Engineer: The target is an RNA-binding S4 domain-containing protein from Acetobacteraceae: MTLFPLSSALCRLGLAGSPQEAQALIRLELVRIDGDRATASASVGYGVTISLRNGPSAVVSRQAMGVR

The starting antibody Fv, numbered sequentially along each chain, is: VH: EVQLVESGGGVVQPGGSLRLSCAASGFTLSKSFMHWVRQAPGKGLEWVSVILPRVDVAYYADSVKGRFSISRDDSKNSLYLQMNSLRTEDTALYYCAKLELTAGDDDPPSPGENDVWGQGTTVTVSS VL: QSVLTQPPSASGTPGQRVTISCSGSSSNTGSNGINWYQQLPGTAPKLLIYSNNKRPSGVPDRFSGSKSGTSASLAISGLQSEDEADYYCAATDDYLRWVFGGGTKLTVL

The two are predicted to dock like this:
């Protein structure tokens, strides 16, 4: 089904302000996918919760990902 | 209309402490990368610390790690630097700054023209 | 620890073109962009170039930047006496830390 690269999802959800920020957040282990540690090569589908450690979270939804 | 104003500088003996403040106006401080950058008299710029947007995660230069603590208060739209165990080499003009990540050629256009610096506050550490 | 290396000084006469180099590593300039700052005496730094070669609003087009691999360069054409200042390159490293070059004092003769 539809999968998004984690760095793209972070940016589209407003959890990162740029691709460079997103990659750095992942590298620094600040990103969680459904509570689990994320890797740089991860991809996410609809219904997944992405969160920043000690920070905000968002659900990957059609509305959140399709709104430009 | 975007502005940063530092305060809290002064003269202190080695081993002492100071807390610097930075009041932000015209933008939401918690959504930005916020930094302290210092400049010793007659010397170049030295990055000191950053606090990340959206999270309470901070990084420090090796020269201040363990002695300095950056923080922010979202309700006051203000940034702070707690400086402990001060040394004479910490003597400098301390700038508060809003700095974006540097972007390469392949990245989306950066809002780099939105960099903001305060006027600085002077810290002198001397016996 | 990341380092950006600049020559400590540069000079030129009015009307000349001068360049200031900045040498970094794969974890800063190799992976990330370079900004340049101008610091006039007694003032806070001012952003001069961002994203290697882009100028903020109000910066004259005689200031230009370039980057190749881990090396970057600031060029000032049509040198003017008011260009006498300190110039710093800067980059974000892979760990979200900023690093500044040591600075270059430009003298206009």
């Amino acid at each position: 089904m539809t999968l998004f690269p984690l760095s793209s999802a972070l940016c589209r959800l407003g959890l990162a302000g740029s691709p460079q920020e997103a990659q750095a957040l992942i590298r620094l282990e600040l990103v969680r996918i459904d509570g689990d540690r994320a890797t740089a090569s991860a991809s996410v589908g609809y219904g997944v919760t992405i969160s920043l450690r000690n920070g905000p979270s968002a659900v990957v939804s059609r509305q959140a990902m399709g709104v430009r | 209309e975007v502005q940063l104003v530092e305060s809290g500088g002064g003269v202190v003996q080695p081993g002492g402490s100071l807390r610097l403040s930075c009041a932000a106006s015209g933008f939401t401080l918690s959504k930005s990368f916020m930094h302290w950058v210092r400049q010793a008299p007659g010397k170049g710029l030295e990055w000191v610390s950053v606090i990340l947007p959206r999270v309470d995660v901070a990084y420090y230069a090796d020269s201040v790690k363990g002695r300095f603590s950056i923080s922010r208060d979202d309700s006051k739209n203000s940034l702070y630097l707690q400086m402990n165990s001060l040394r004479t080499e910490d003597t400098a003009l301390y700038y508060c700054a809003k700095l974006e990540l540097t972007a390469g050629d392949d990245d989306p256009p950066s809002p780099g023209e939105n960099d903001v610096w305060g006027q600085g506050t002077t810290v002198t550490v001397s016996s | 620890q990341s380092v950006l290396t600049q020559p400590p000084s540069a000079s030129g006469t009015p009307g000349q073109r001068v360049t200031i180099s900045c040498s970094g590593s794969s974890s800063n300039t190799g992976s990330n962009g370079i900004n340049w700052y101008q610091q006039l005496p007694g003032t806070a730094p001012k952003l001069l170039i961002y994203s290697n070669n882009k100028r903020p609003s109000g910066v004259p087009d005689r200031f230009s930047g370039s980057k190749s691999g881990t090396s970057a360069s600031l060029a000032i054409s049509g040198l003017q006496s008011e260009d006498e200042a300190d110039y710093y390159c800067a980059a974000t490293d892979d760990y979200l830390r900023w690093v500044f070059g040591g600075g270059t004092k430009l003298t206009v003769l």

Analyst: All structures and binding outcomes here are computed, with no measurements behind them.

Engineer: In the first trial, does heavy-chain F33->I/R54->S retain less affinity than the starting design?

Analyst: Yes, it is predicted to retain less. Originally, heavy-chain F33 rests against target E21, while heavy-chain R54 forms a salt bridge with that glutamate, hydrogen-bonds to the backbone of target G14 and touches target P56. The variant has no reliable pose, but serine lacks the charge and reach for arginine's role. The starting design remains the parent sequence.

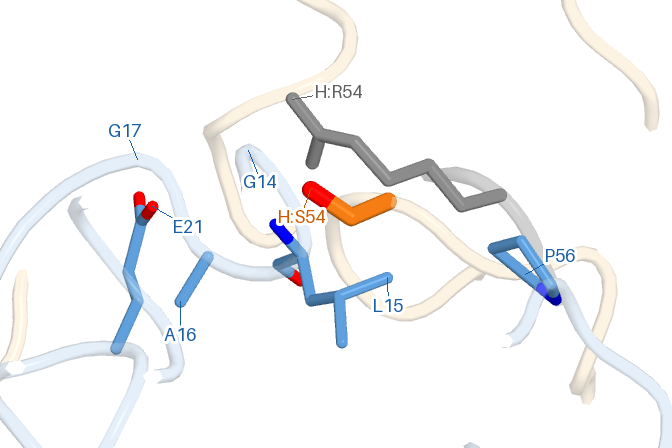
Heavy-chain R54->S near target G14, E21 and P56, with the old side chain gray, the new one orange and target residues blue. Only one of the repeated predictions is pictured each time, with dashes for its possible hydrogen bonds; the description keeps to bonds found in a majority of the models.

Engineer: Does heavy-chain L29->I with light-chain D94->F reduce binding?

Analyst: No, predicted binding increases, and this becomes the parent sequence. The phenylalanine still lies against target R27, though a backbone hydrogen bond is lost. Heavy-chain position 29 has no stable contact either way. Elsewhere, heavy-chain P108 gains a backbone hydrogen bond to target Q20, and heavy-chain L101 leaves target E21. Neither mutation can be credited alone.

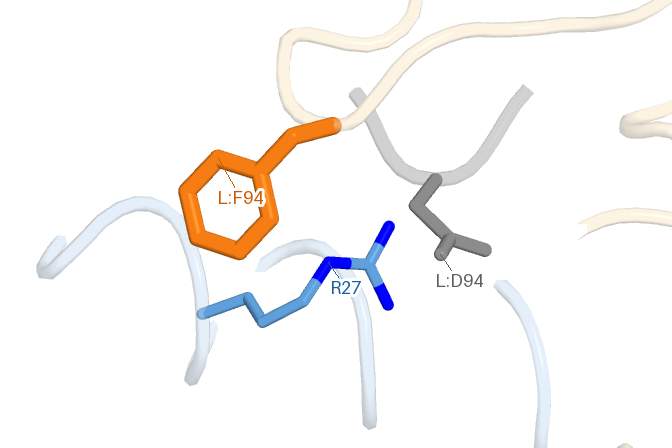
Light-chain D94->F beside target R27.

Engineer: Is heavy-chain F33->L with light-chain F94->D bad news for binding?

Analyst: Yes, it is predicted to be, so both are dropped. The aspartate keeps contact with target R27, but leucine loses the ring's contact with target E21, perhaps for lack of reach. Heavy-chain P108 also lets go of target P19 and Q20, and light-chain L96 of target L28.

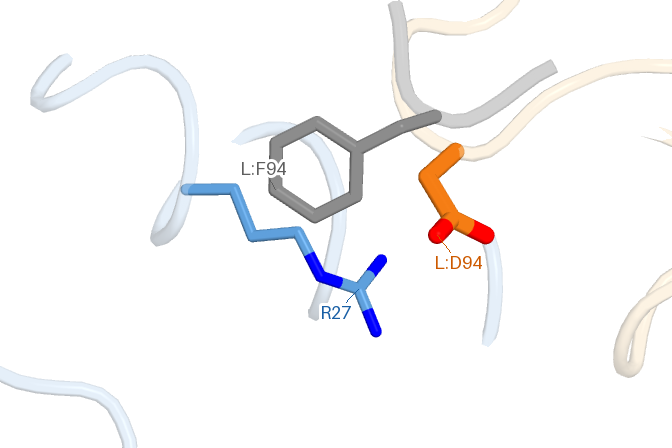
Light-chain F94->D beside target R27, with the old binder laid onto the new pose.

Engineer: What does heavy-chain R54->K with light-chain F94->Y do to the strength of the complex?

Analyst: It weakens the modelled complex and is set aside. In the parent sequence, the arginine engages target G14, L15 and E21, and the phenylalanine meets target R27. No dependable pose emerges, but lysine, despite keeping the charge, may be unable to reproduce arginine's spread of hydrogen bonds.

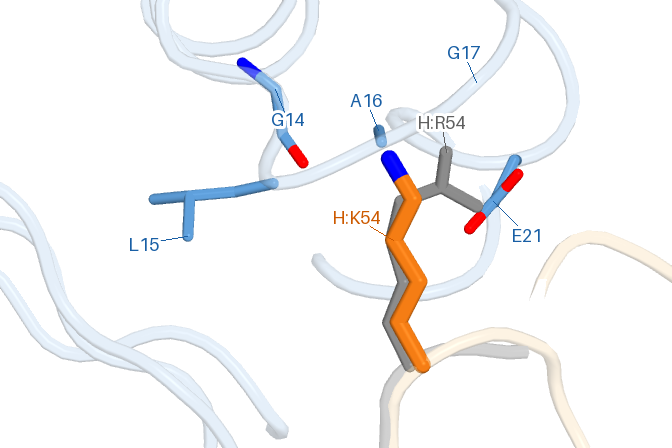
Heavy-chain R54->K laid onto the earlier pose, near target G14, L15 and E21.

Engineer: Does heavy-chain D56->H with light-chain L96->W retain less affinity than the parent sequence?

Analyst: Yes, far less by prediction, so neither is kept. Heavy-chain D56 shares a backbone-to-backbone hydrogen bond with target N54, and light-chain L96 sits against target A24 and L28. Tryptophan may be too bulky for that helix surface, though the variant cannot be placed well enough to tell.

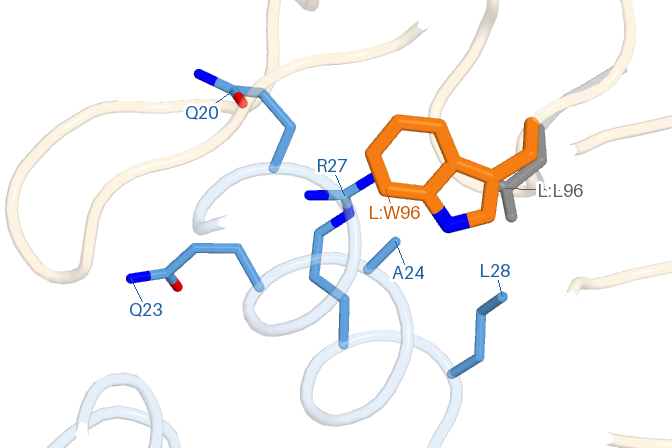
Light-chain L96->W laid onto the earlier pose, near target A24, R27 and L28.

Engineer: Does heavy-chain P53->K with light-chain Y95->K reduce binding?

Analyst: Yes, computed binding falls, and the parent sequence stands. The proline contacts target E21 and the tyrosine target L28, while the lysines' contacts are uncertain. Removing proline may loosen CDR-H2, and a charged side chain may be a poor partner for leucine.

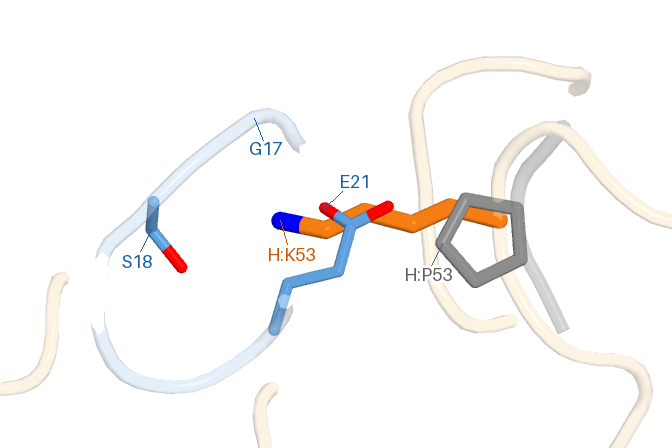
Heavy-chain P53->K laid onto the earlier pose, near target G17, S18 and E21.

Engineer: Is heavy-chain Y59->E with light-chain L96->G bad news?

Analyst: Yes, for predicted binding it is, and both are discarded. Both original residues lean on target L28, and the light-chain leucine also meets target A24. There is no trustworthy new pose, but glutamate and glycine would probably cover this hydrophobic patch poorly.

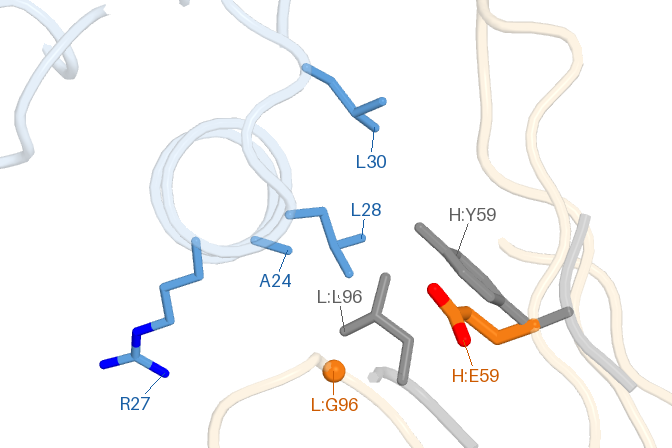
Light-chain L96->G and heavy-chain Y59->E near target A24, R27, L28 and L30.

Engineer: What does heavy-chain P108->D with light-chain F94->Y do to the complex?

Analyst: It strengthens the predicted complex, and both join the parent sequence. In CDR-H3, proline's contacts with target P19 and Q20 give way to an aspartate salt bridge with target R27. The tyrosine keeps the packing against that arginine and adds a backbone hydrogen bond. Heavy-chain D56 gains another hydrogen bond to target N54, while light-chain L96 leaves target L28. Fuller engagement of the arginine may explain the pair's gain.

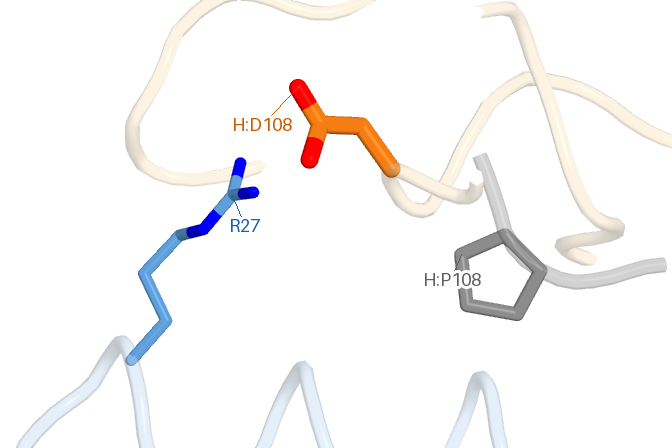
Heavy-chain P108->D beside target R27, with the old binder laid onto the new pose.

Engineer: Does heavy-chain D56->T with light-chain Y94->E retain less affinity?

Analyst: Yes, it is expected to retain far less, so neither carries forward. Threonine only grazes target N54, where aspartate makes two hydrogen bonds. Glutamate keeps the backbone bond to target R27 but loses the packing, and gains no salt bridge despite its charge. Heavy-chain A103 also loses target Q20, although light-chain L96 regains target L28.

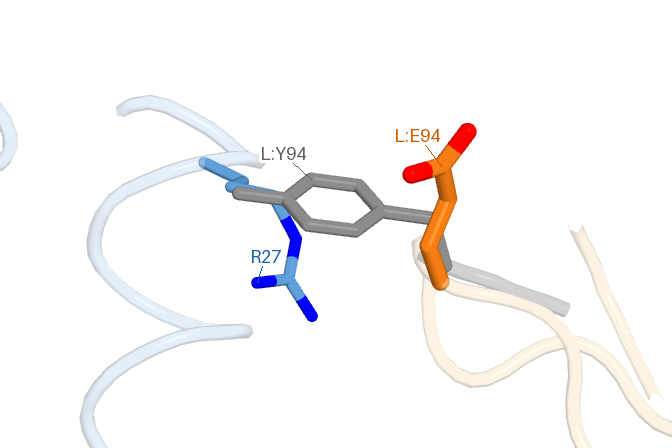
Light-chain Y94->E beside target R27, with the old binder laid onto the new pose.

Engineer: Does heavy-chain A103->G with light-chain Y94->D reduce binding?

Analyst: Yes, predicted binding drops sharply, and the pair is rejected. Aspartate preserves tyrosine's contacts with target R27, but glycine gives up most of alanine's contact with target Q20. Heavy-chain P53, R54 and D56 also lose contacts with target E21, A16 and N54, respectively. A more flexible CDR-H3 might unsettle the wider interface.

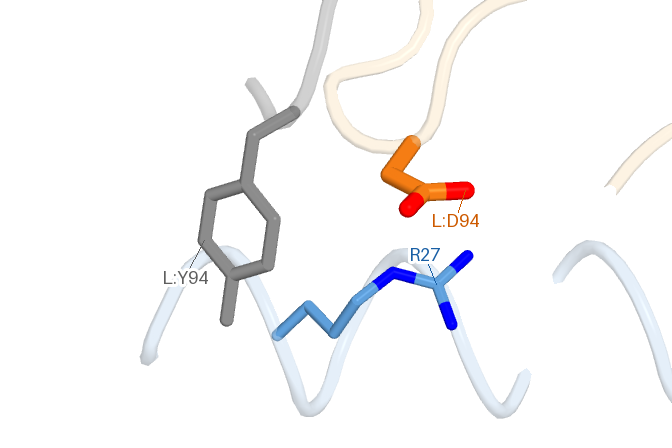
Light-chain Y94->D beside target R27.

Engineer: Is heavy-chain T102->Y with light-chain L96->F bad news for binding?

Analyst: Yes, very bad news in the prediction, so the parent sequence stays. The threonine only brushes target Q20, and tyrosine finds no lasting contact. Phenylalanine keeps leucine's contact with target A24 and adds target R27, while heavy-chain D56 loses one hydrogen bond to target N54. These small shifts do not explain so large a loss.

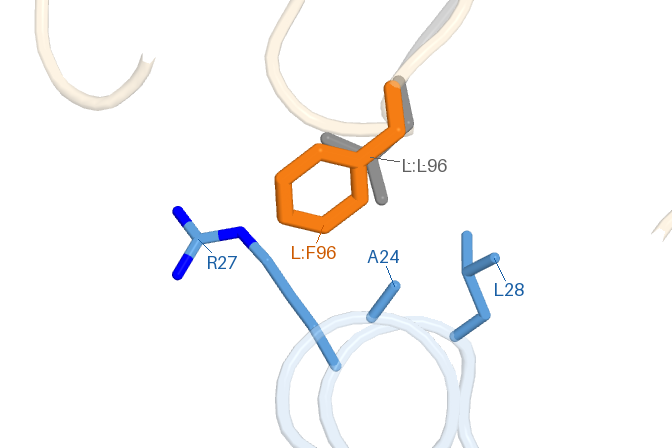
Light-chain L96->F near target A24, R27 and L28.

Engineer: What does heavy-chain L101->T with light-chain Y94->P do to the complex?

Analyst: It greatly weakens the modelled complex, and neither is kept. The leucine only skims target Q20 and A24, whereas the tyrosine packs against target R27 and makes a backbone hydrogen bond to it. Proline could distort CDR-L3, but without a reliable pose that is conjecture.

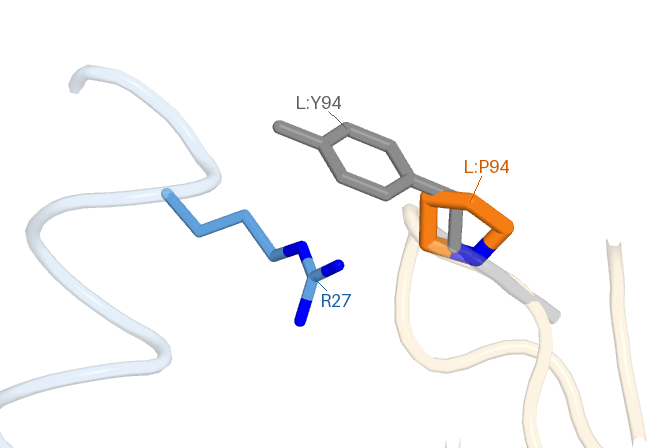
Light-chain Y94->P beside target R27.

Engineer: Does heavy-chain Y59->L with light-chain Y95->L retain less affinity?

Analyst: Yes, predicted affinity is lower, so both tyrosines stay. Each contacts target L28. The light-chain leucine maintains this, but the heavy-chain one hardly reaches. Other heavy-chain contacts rearrange, with both gains and losses at target Q20 and E21, so thinner coverage of target L28 is only one possible cause.

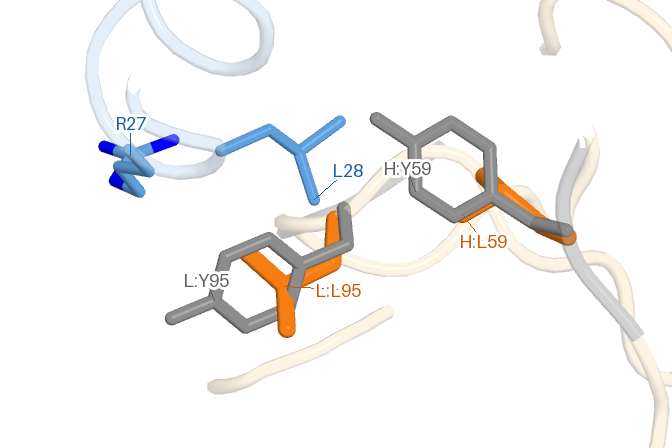
Light-chain Y95->L and heavy-chain Y59->L near target R27 and L28, with the old binder laid onto the new pose.

Engineer: Does heavy-chain L52->I with light-chain Y94->D reduce binding?

Analyst: Yes, it reduces computed binding and is not adopted. The leucine rests on target L28, whereas isoleucine, branching nearer the backbone, just grazes target L25. Aspartate stays against target R27, trading the backbone hydrogen bond for a salt bridge. Light-chain L96 regains target L28, but heavy-chain A103 loses target Q20. The lost contacts may outweigh the new charge pairing.

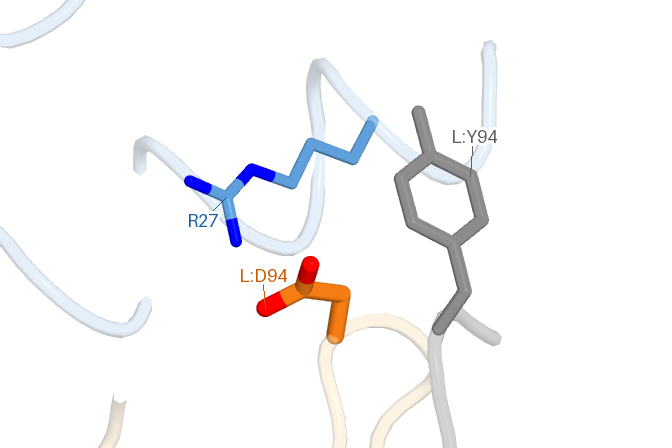
Light-chain Y94->D next to target R27.

Engineer: Is heavy-chain D108->G with light-chain L96->I bad news?

Analyst: No, neither good nor bad: predicted binding is about the same, and the parent sequence is unchanged. Glycine gives up the salt bridge to target R27 and only brushes target Q20 and Q23. Isoleucine touches target A24 more lightly than leucine does. This suggests that the salt bridge is dispensable here.

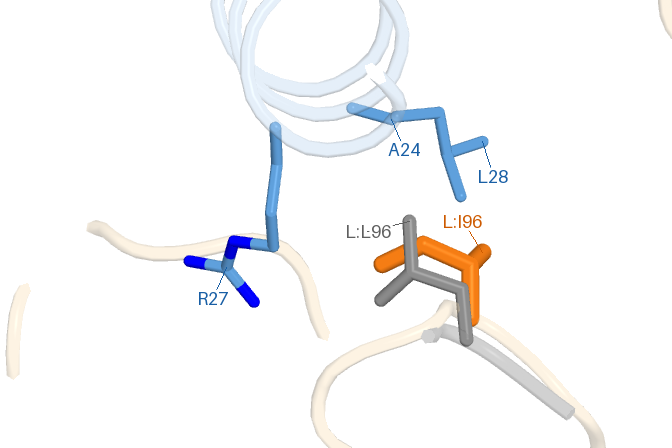
Light-chain L96->I near target A24, R27 and L28.

Engineer: What does light-chain N32->Y/Y94->D do to the strength of the complex?

Analyst: It strengthens the predicted complex and becomes the parent sequence. In CDR-L1, asparagine has no stable contact, but the longer tyrosine lies against target Q20 and hydrogen-bonds to target R27. Aspartate again trades the backbone bond to that arginine for a salt bridge. Heavy-chain R54 picks up target P56 and light-chain L96 target L28, while heavy-chain D56 loses one bond to target N54 and heavy-chain A103 leaves target Q20. Since light-chain Y94->D fares worse with other partners, the new tyrosine plausibly helps, though no trial tests it alone.

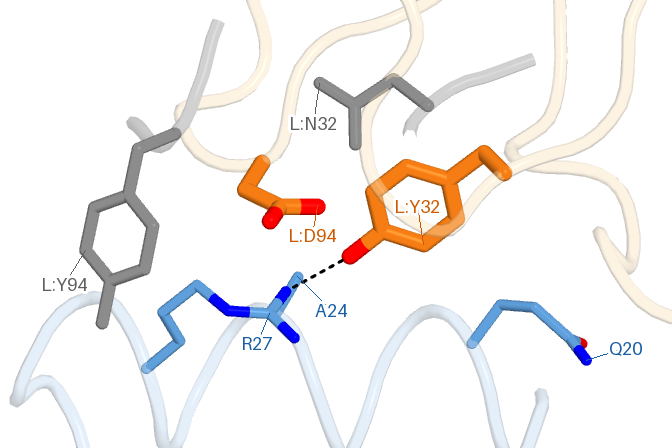
Light-chain N32->Y/Y94->D near target Q20, A24 and R27.

Engineer: Does heavy-chain P53->M/L101->Y retain less affinity?

Analyst: Yes, far less is predicted, and both are dropped. The proline contacts target E21 and the leucine target Q20. Larger replacements may crowd this end of the target helix, but the variant's placement is too uncertain to show it.

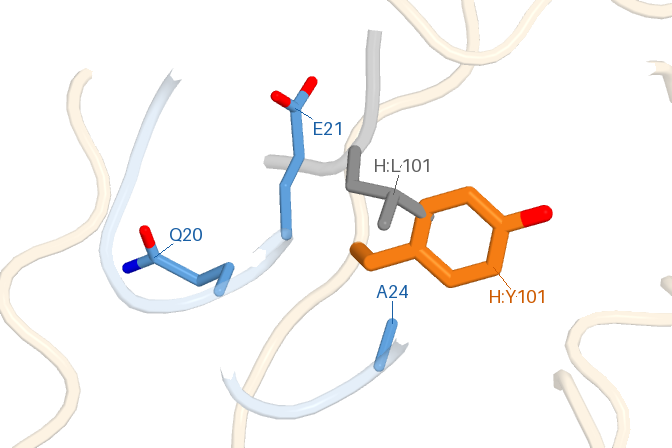
Heavy-chain L101->Y near target Q20, E21 and A24.

Engineer: Which design is best overall?

Analyst: The one carrying heavy-chain L29->I/P108->D and light-chain N32->Y, with light-chain position 94 back at its original aspartate. It is predicted to bind far better than the start, with moderate confidence in its interface: VH: EVQLVESGGGVVQPGGSLRLSCAASGFTISKSFMHWVRQAPGKGLEWVSVILPRVDVAYYADSVKGRFSISRDDSKNSLYLQMNSLRTEDTALYYCAKLELTAGDDDDPSPGENDVWGQGTTVTVSS VL: QSVLTQPPSASGTPGQRVTISCSGSSSNTGSYGINWYQQLPGTAPKLLIYSNNKRPSGVPDRFSGSKSGTSASLAISGLQSEDEADYYCAATDDYLRWVFGGGTKLTVL

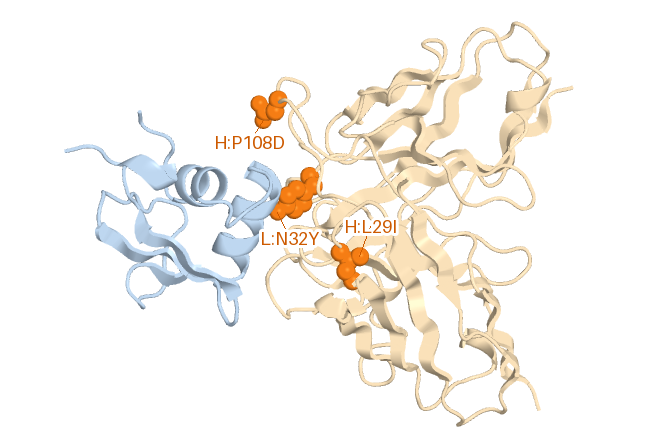
The whole final complex, with the target pale blue, the binder pale orange and side chains that differ from the start as orange spheres.

Engineer: What does this target want from a binder?

Analyst: Mutations come in pairs here, so single-position preferences are inferences. Around target E21, the predictions favor aromatic heavy-chain F33, rigid heavy-chain P53 and the arginine at heavy-chain 54, which both pairs with the charge and bonds to the backbone of target G14. They favor hydrophobic cover for the target's leucines: heavy-chain Y59 and light-chain L96 on target L28, and the untested heavy-chain V55 and V57 on target L52 and L30.

Target Q20 takes packing from heavy-chain L101 and light-chain Y32. Target R27 takes a hydrogen bond from that tyrosine and a salt bridge from light-chain D94, although an aromatic residue at that position also serves in earlier designs.

The predictions disfavor pairs that replace heavy-chain R54 or P53, shrink heavy-chain F33 or Y59, disturb the bonding of heavy-chain D56 to target N54, or put a large ring at light-chain 96. They favor adding polar contacts while preserving the surrounding packing, since a new salt bridge does not guarantee a gain.